User: A tyrosine on a strand, with helices nearby, marks this site on a dinitrogenase iron-molybdenum cofactor biosynthesis domain-containing protein from Candidatus Methanomassiliicoccus intestinalis.

The target: MKLCVSAEDPELESLVAEEFGHADYFIIYDSETREWNAYPNEATISAEGSGIMAAEQVVKLGPEVVLTGFVGPHGKKILEDAGIKLVFDEDGTVRSSIDRWLKKQ

The starting nanobody: QVQLVESGGGLVQAGGSLRLSCAASGADLSDFFMTWFRQAPGKEREFVAAVGPDASDTTYLPSVKGRFTISRDNAKNTVYLQMSSLKPEDTAVYYCGGFPLGGEDYPVVEFYWGQGTQVTVSS

Here is the predicted structure of the unmutated complex.
Amino acid sequence: MKLCVSAEDPELESLVAEEFGHADYFIIYDSETREWNAYPNEATISAEGSGIMAAEQVVKLGPEVVLTGFVGPHGKKILEDAGIKLVFDEDGTVRSSIDRWLKKQ
Amino acid sequence: QVQLVESGGGLVQAGGSLRLSCAASGADLSDFFMTWFRQAPGKEREFVAAVGPDASDTTYLPSVKGRFTISRDNAKNTVYLQMSSLKPEDTAVYYCGGFPLGGEDYPVVEFYWGQGTQVTVSS
Repeated sequence: MKLCVSAEDPELESLVAEEFGHADYFIIYDSETREWNAYPNEATISAEGSGIMAAEQVVKLGPEVVLTGFVGPHGKKILEDAGIKLVFDEDGTVRSSIDRWLKKQ
Repeated sequence: QVQLVESGGGLVQAGGSLRLSCAASGADLSDFFMTWFRQAPGKEREFVAAVGPDASDTTYLPSVKGRFTISRDNAKNTVYLQMSSLKPEDTAVYYCGGFPLGGEDYPVVEFYWGQGTQVTVSS
């Protein structure tokens, strides 16, 4: 399963970013291989387009689920229309958010 | 080394059109997520448009939707921004940017930027 976590920094020990569209990175984690990459979110410097650009970026990265604090209405629609599951109110480290969610599956 | 070079900017009258180009060297853009951003004097850089590897997967800033078209030509390793119905508020330096999708590069995928091309729309 491929997961996306909004993150403040590019490591699994980074904190989950509260706001999806303003996260500095998106960490893409494969739960089967345990391989991961961090993708910078350059849209954080865009006051008007950040949620849209961020969501489209994540859609193209192809995760099945997004773990984040919250996402704005435009980003939410884009992610949901792409069939991506959204998990809100995540916090702590990226690793802990992933582990917590995977244990519930 | 990946390099992105923008061209096609210039001075144009309101209502006019320009086509920006972003030519790449050092990488094949066919699997890239490609973007255009712009920055007006004294403002933050803002998202304008994006295209994925599938040329039909496009996204636009609402204020430019219907006036601007992003496209790609993978044979020329080039991304375009066709701008029409230009307004003075579109005046900015336009930047091409992007990163590879599905890359196995770790730990951090690099976002590549061009150096920008000036677009000036006079009234």

How do they meet?

Advisor: Every structure and outcome here is computed; none is measured. Numbering is sequential along each chain, with no antibody scheme. The nanobody's third binding loop, CDR3, lies along the strand carrying that tyrosine, target Y39, and forms backbone hydrogen bonds with target A38. CDR1, CDR2 and the framework meet helical target residues such as E42, M53 and K60. Each round is compared with the parent, the best design so far.

User: What does V109E, in the binder's CDR3, do?

Advisor: Predicted binding is weaker. The parent's valine rests against target Y39 and pairs its backbone with target A38, whereas the variant has no reliable placement. A charged group may be costly to bury there.

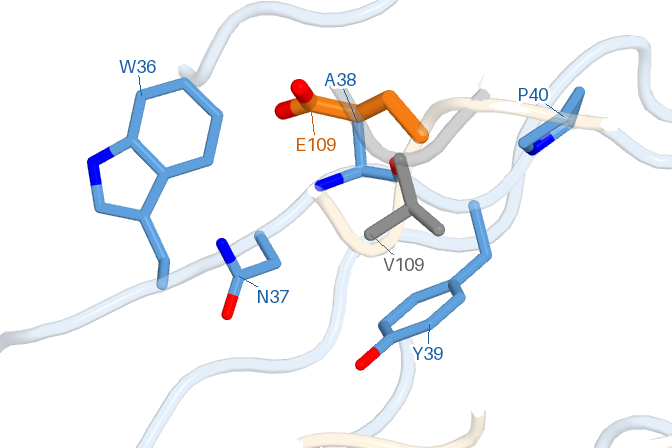
V109E is overlaid on the parent's pose near target W36 to P40, with the old side chain gray, the new one orange and target residues blue. Only one of the repeated predictions is pictured each time, with dashes for its possible hydrogen bonds; the text counts only contacts that most of the models share.

User: And F99P with F111R, both in CDR3?

Advisor: The pair is disfavored by the calculation. Binder F99 touches target Y39 and Q57, and binder F111 touches target E42. With both rings gone, no trustworthy complex emerges. Lost packing or proline's backbone constraint could be responsible, but neither replacement can be blamed alone.

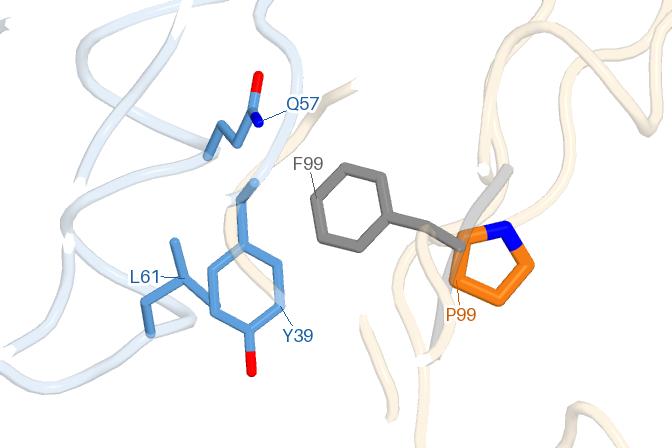
F99P is overlaid on the parent's pose beside target Y39, Q57 and L61.

User: What about V109L?

Advisor: It is disfavored, so the starting design remains the parent. Leucine is hydrophobic like valine, yet the variant cannot be placed with confidence. Fitting against target A38 and Y39 may require valine's smaller size and its branch next to the backbone, which suits an extended strand.

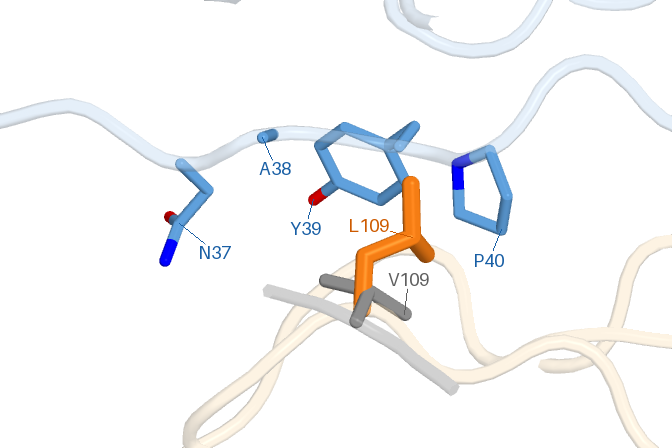
V109L is overlaid on the parent's pose along target N37 to P40.

User: How do E104K and P107N fare together in CDR3?

Advisor: Predicted binding is much stronger, and this variant becomes the parent. Binder E104 only grazes target N37, while K104 forms a salt bridge with target E35. Binder N107 keeps proline's backbone pairing with target A38, adds a backbone hydrogen bond to target N37 and lies against target W36.

The pose also shifts. Binder F33 leaves target M53, E56 and Q57 for L61, binder T35 hydrogen-bonds to target E42, and binder F37 reaches target I45. Complementary charge and a better strand fit plausibly both help, though this round cannot divide the credit.

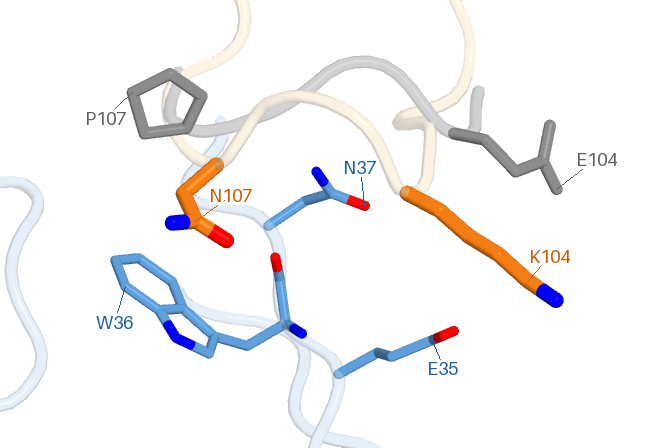
P107N and E104K appear with target E35, W36 and N37.

User: What happens with G103V in the same loop?

Advisor: The calculation strongly disfavors it. Glycine's backbone hydrogen-bonds to target N37, but valine merely brushes target N37 and Y39. Neighboring binder G102 also loses its bond to target Y39. The loop probably needs a shape that a branched side chain obstructs.

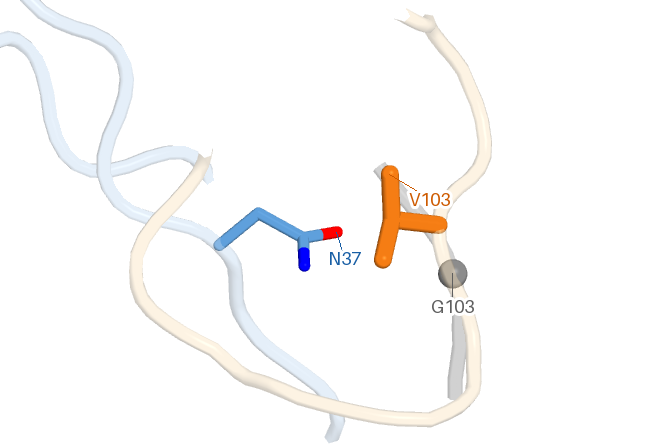
G103V is shown beside target N37.

User: And F99Y?

Advisor: This replacement is favored and carried forward. The ring still lies against target Y39 and E42, and tyrosine now also touches and hydrogen-bonds to target Q57, although binder F37 loses target I45. The hydroxyl seems to find a polar partner without sacrificing aromatic packing.

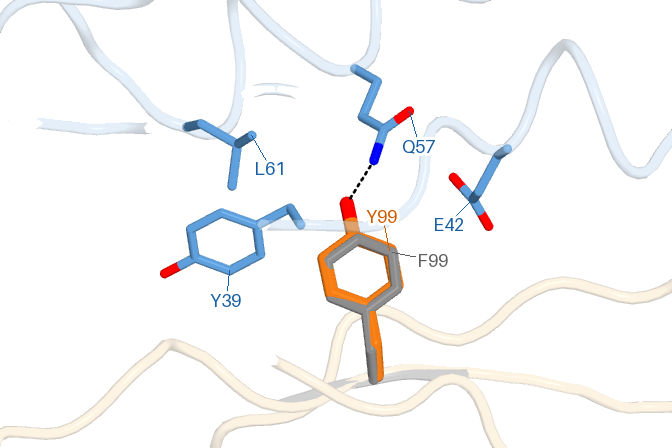
F99Y sits among target Y39, E42, Q57 and L61.

User: What does Y99M do?

Advisor: Predicted binding is much weaker. Methionine touches target Y39 and P40 but gives up target E42 and Q57, and binder V109 loses contact with target P40. A flexible hydrophobic chain apparently cannot stand in for a flat ring with a polar tip.

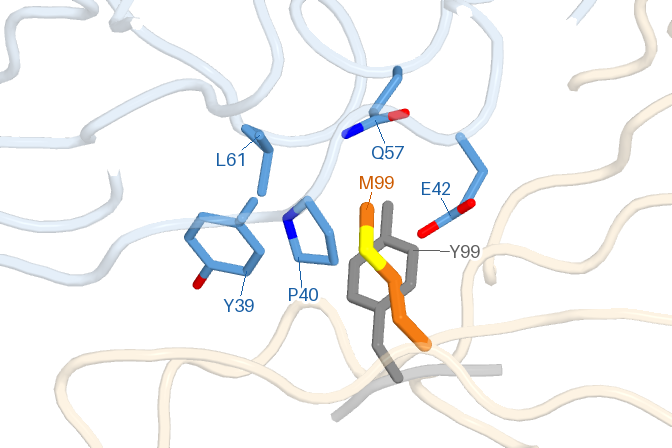
Y99M is drawn with target Y39, P40, E42, Q57 and L61.

User: How about V108I, also in CDR3?

Advisor: Predicted binding is essentially unchanged, and the parent keeps valine. Either side chain rests on target P10, so the extra carbon seems to find nothing useful.

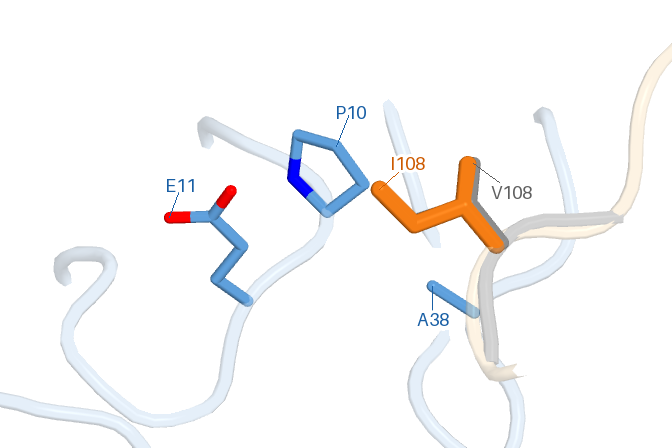
V108I appears near target P10, E11 and A38.

User: What comes of F33A in CDR1 with D57W in CDR2?

Advisor: Together they are disfavored. Alanine loses phenylalanine's contact with target L61. Tryptophan still touches target K60 but cannot make aspartate's salt bridge to it. Elsewhere, packing on target Q57 and E35 is lost, while binder L101 gains target Y39. Either the missing ring or the missing charge could explain the result.

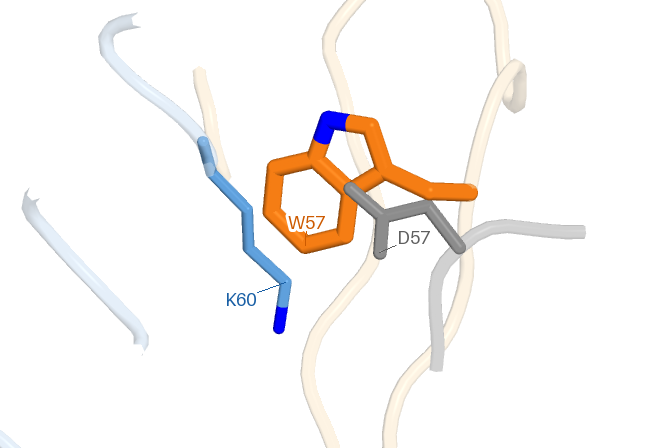
D57W is shown next to target K60.

User: And Y99N?

Advisor: It is heavily disfavored by the calculation. Asparagine scarcely reaches target Y39 and E42 and lacks tyrosine's bond to target Q57. The salt bridge from binder D57 to target K60 also disappears. Polarity appears insufficient here without the ring's reach and surface.

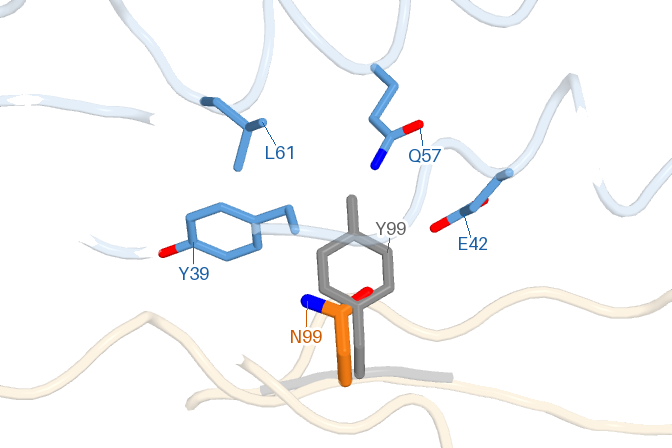
Y99N is drawn among target Y39, E42, Q57 and L61.

User: What does V109R give?

Advisor: Much weaker predicted binding. In this parent, valine nestles against target N37, A38, Y39 and P40, while the arginine variant finds no dependable pose. A long, charged side chain probably cannot fit while the backbones stay paired.

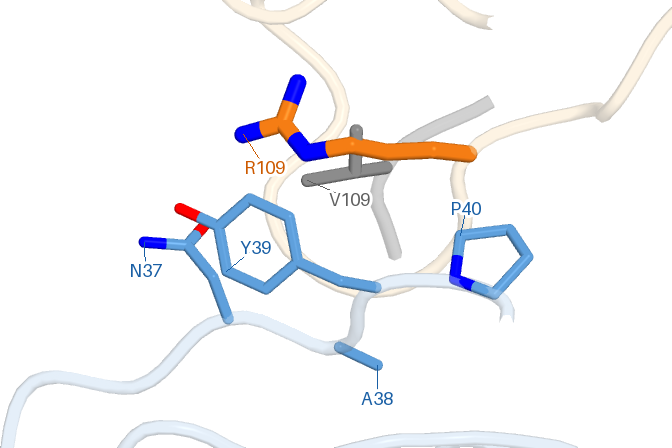
V109R appears alongside target N37 to P40.

User: How does N107S with V108K turn out?

Advisor: The calculation disfavors this pair by a wide margin. Binder N107 engages target W36, N37 and A38, and binder V108 covers target P10. The variant's placement is too uncertain to assign new contacts. Serine may offer too little packing, or lysine may suit the nonpolar proline poorly; the effects are not separated.

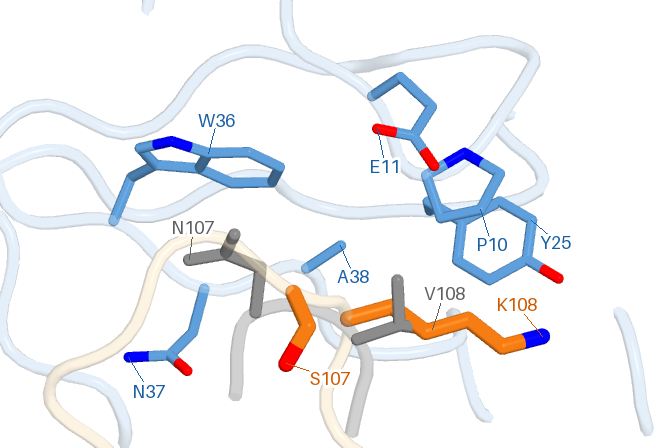
N107S and V108K are shown with target P10, E11, Y25 and W36 to A38.

User: What about T35H, in CDR1?

Advisor: Predicted binding is stronger, making this the new parent. Histidine keeps threonine's hydrogen bond to target E42 and also packs against that glutamate. Binder Y99 gains its own bond to target E42, though it stops packing on target Q57, and binder F111 leaves target E42. Better hydrogen bonding around the carboxylate plausibly outweighs those losses.

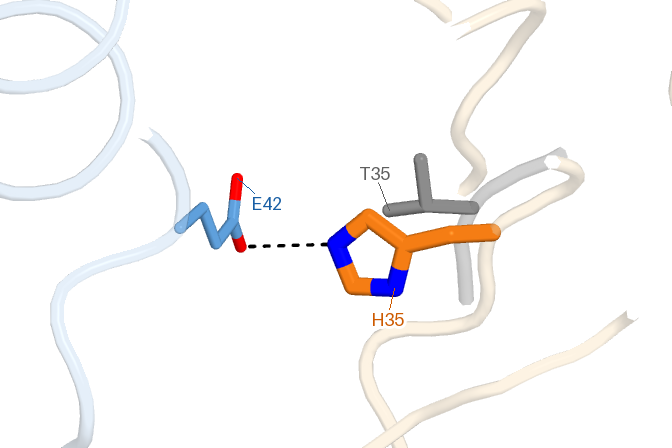
T35H is shown beside target E42.

User: And G102D, in CDR3?

Advisor: It is disfavored. Glycine's backbone hydrogen-bonds to target Y39, which aspartate hardly contacts. Binder L101 picks up a backbone bond to that tyrosine, but binder K104 loses its salt bridge with target E35. The added side chain or its charge may rearrange the loop.

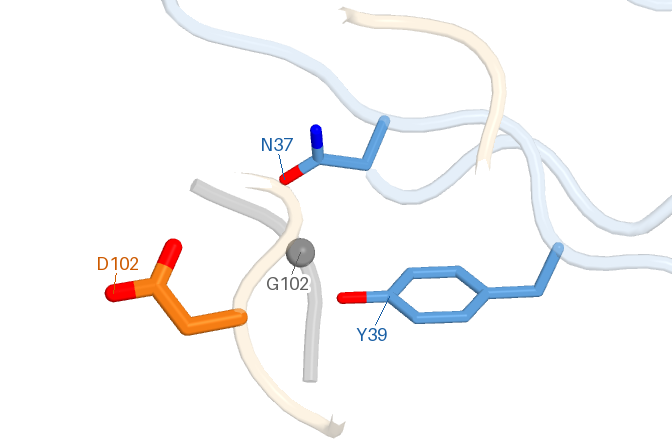
G102D appears with target N37 and Y39.

User: What does L101Y do next door?

Advisor: The calculation shows no clear preference, so leucine stays. Leucine only skims target Y39. Tyrosine packs against target Y39 and L61 and hydrogen-bonds to target K2 and the backbone of target L61. Binder K104 loses packing on target E35, but the contacts do not really explain why these gains bring no benefit.

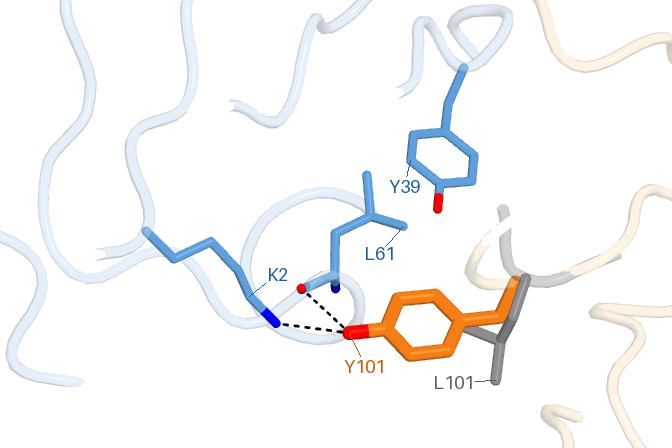
L101Y is drawn with target K2, Y39 and L61.

User: How does V109F fare?

Advisor: Predicted binding is far weaker. Valine's close fit against target A38, Y39 and P40 gives way to a complex with no credible arrangement. As with leucine, being hydrophobic is not enough, and the ring is probably too bulky.

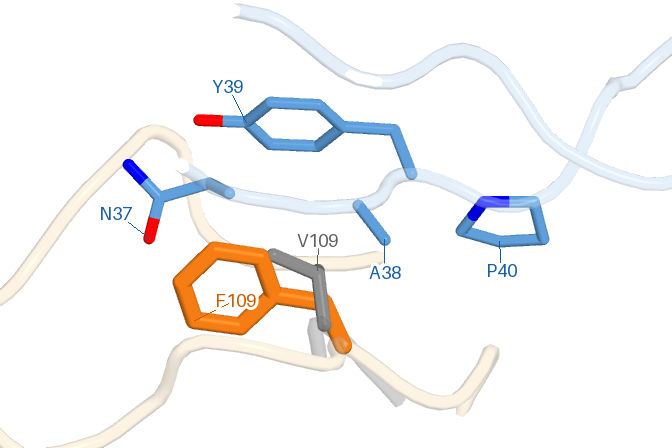
V109F is shown along target N37 to P40.

User: And N107A?

Advisor: The calculation disfavors it. Alanine still touches target W36 and pairs with target A38, but the hydrogen bonds to the target's W36 backbone and to N37 vanish. This suggests that asparagine contributes through its polar side chain, beyond simply replacing the original proline.

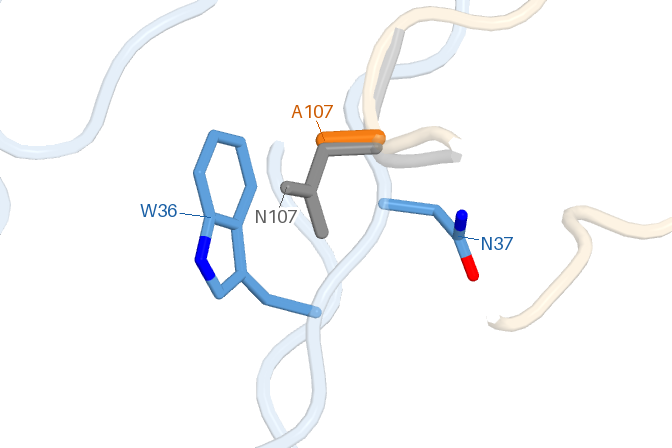
N107A appears beside target W36 and N37.

User: What happens with V109Y?

Advisor: It is strongly disfavored. Valine pairs with target A38 and touches target Y39 and P40, whereas the tyrosine variant cannot be reliably positioned. Crowding of the paired backbones is again the likely cause.

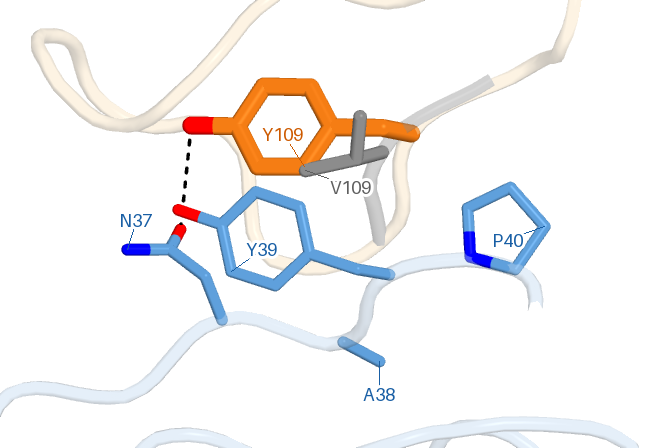
V109Y is drawn beside target N37 to P40.

User: Which design is best overall?

Advisor: The one carrying T35H, F99Y, E104K and P107N. Its predicted binding is much stronger than the starting design's, and its interface is modelled with confidence.

Its sequence: QVQLVESGGGLVQAGGSLRLSCAASGADLSDFFMHWFRQAPGKEREFVAAVGPDASDTTYLPSVKGRFTISRDNAKNTVYLQMSSLKPEDTAVYYCGGYPLGGKDYNVVEFYWGQGTQVTVSS

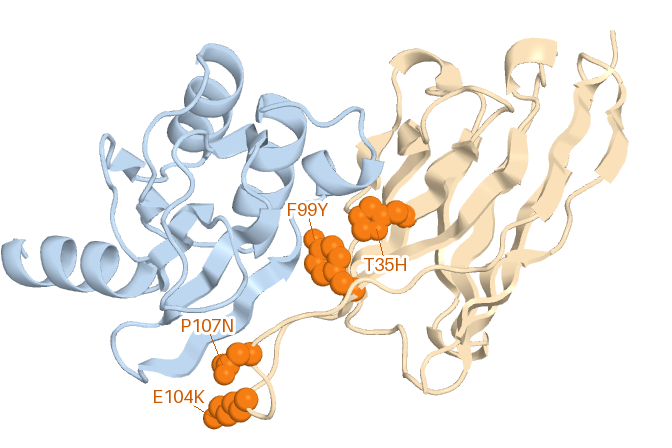
The whole final complex shows the target in pale blue and the binder in pale orange, with side chains that differ from the start as orange spheres.

User: What does this target want from a binder?

Advisor: The predictions favor a CDR3 that follows the target strand from E35 to P40, pairing backbones at target A38. On the binder, that means a compact valine at 109, a hydrogen-bonding asparagine at 107, and glycines at 102 and 103 whose backbones reach target Y39 and N37. Valine or isoleucine at 108 covers target P10, and 101 accepts leucine or tyrosine.

Toward the helices, they favor tyrosine at binder 99, lying on target Y39 and bonding to target E42 and Q57, with histidine at binder 35 also engaging that glutamate. The preferred design pairs binder K104 with target E35 and binder D57 with target K60, and rests binder F33 on target L61, although none of those three is varied alone.

The predictions argue against larger or charged residues at binder 109, against giving up the ring at 99 or the amide at 107, and against adding side chains to the two loop glycines.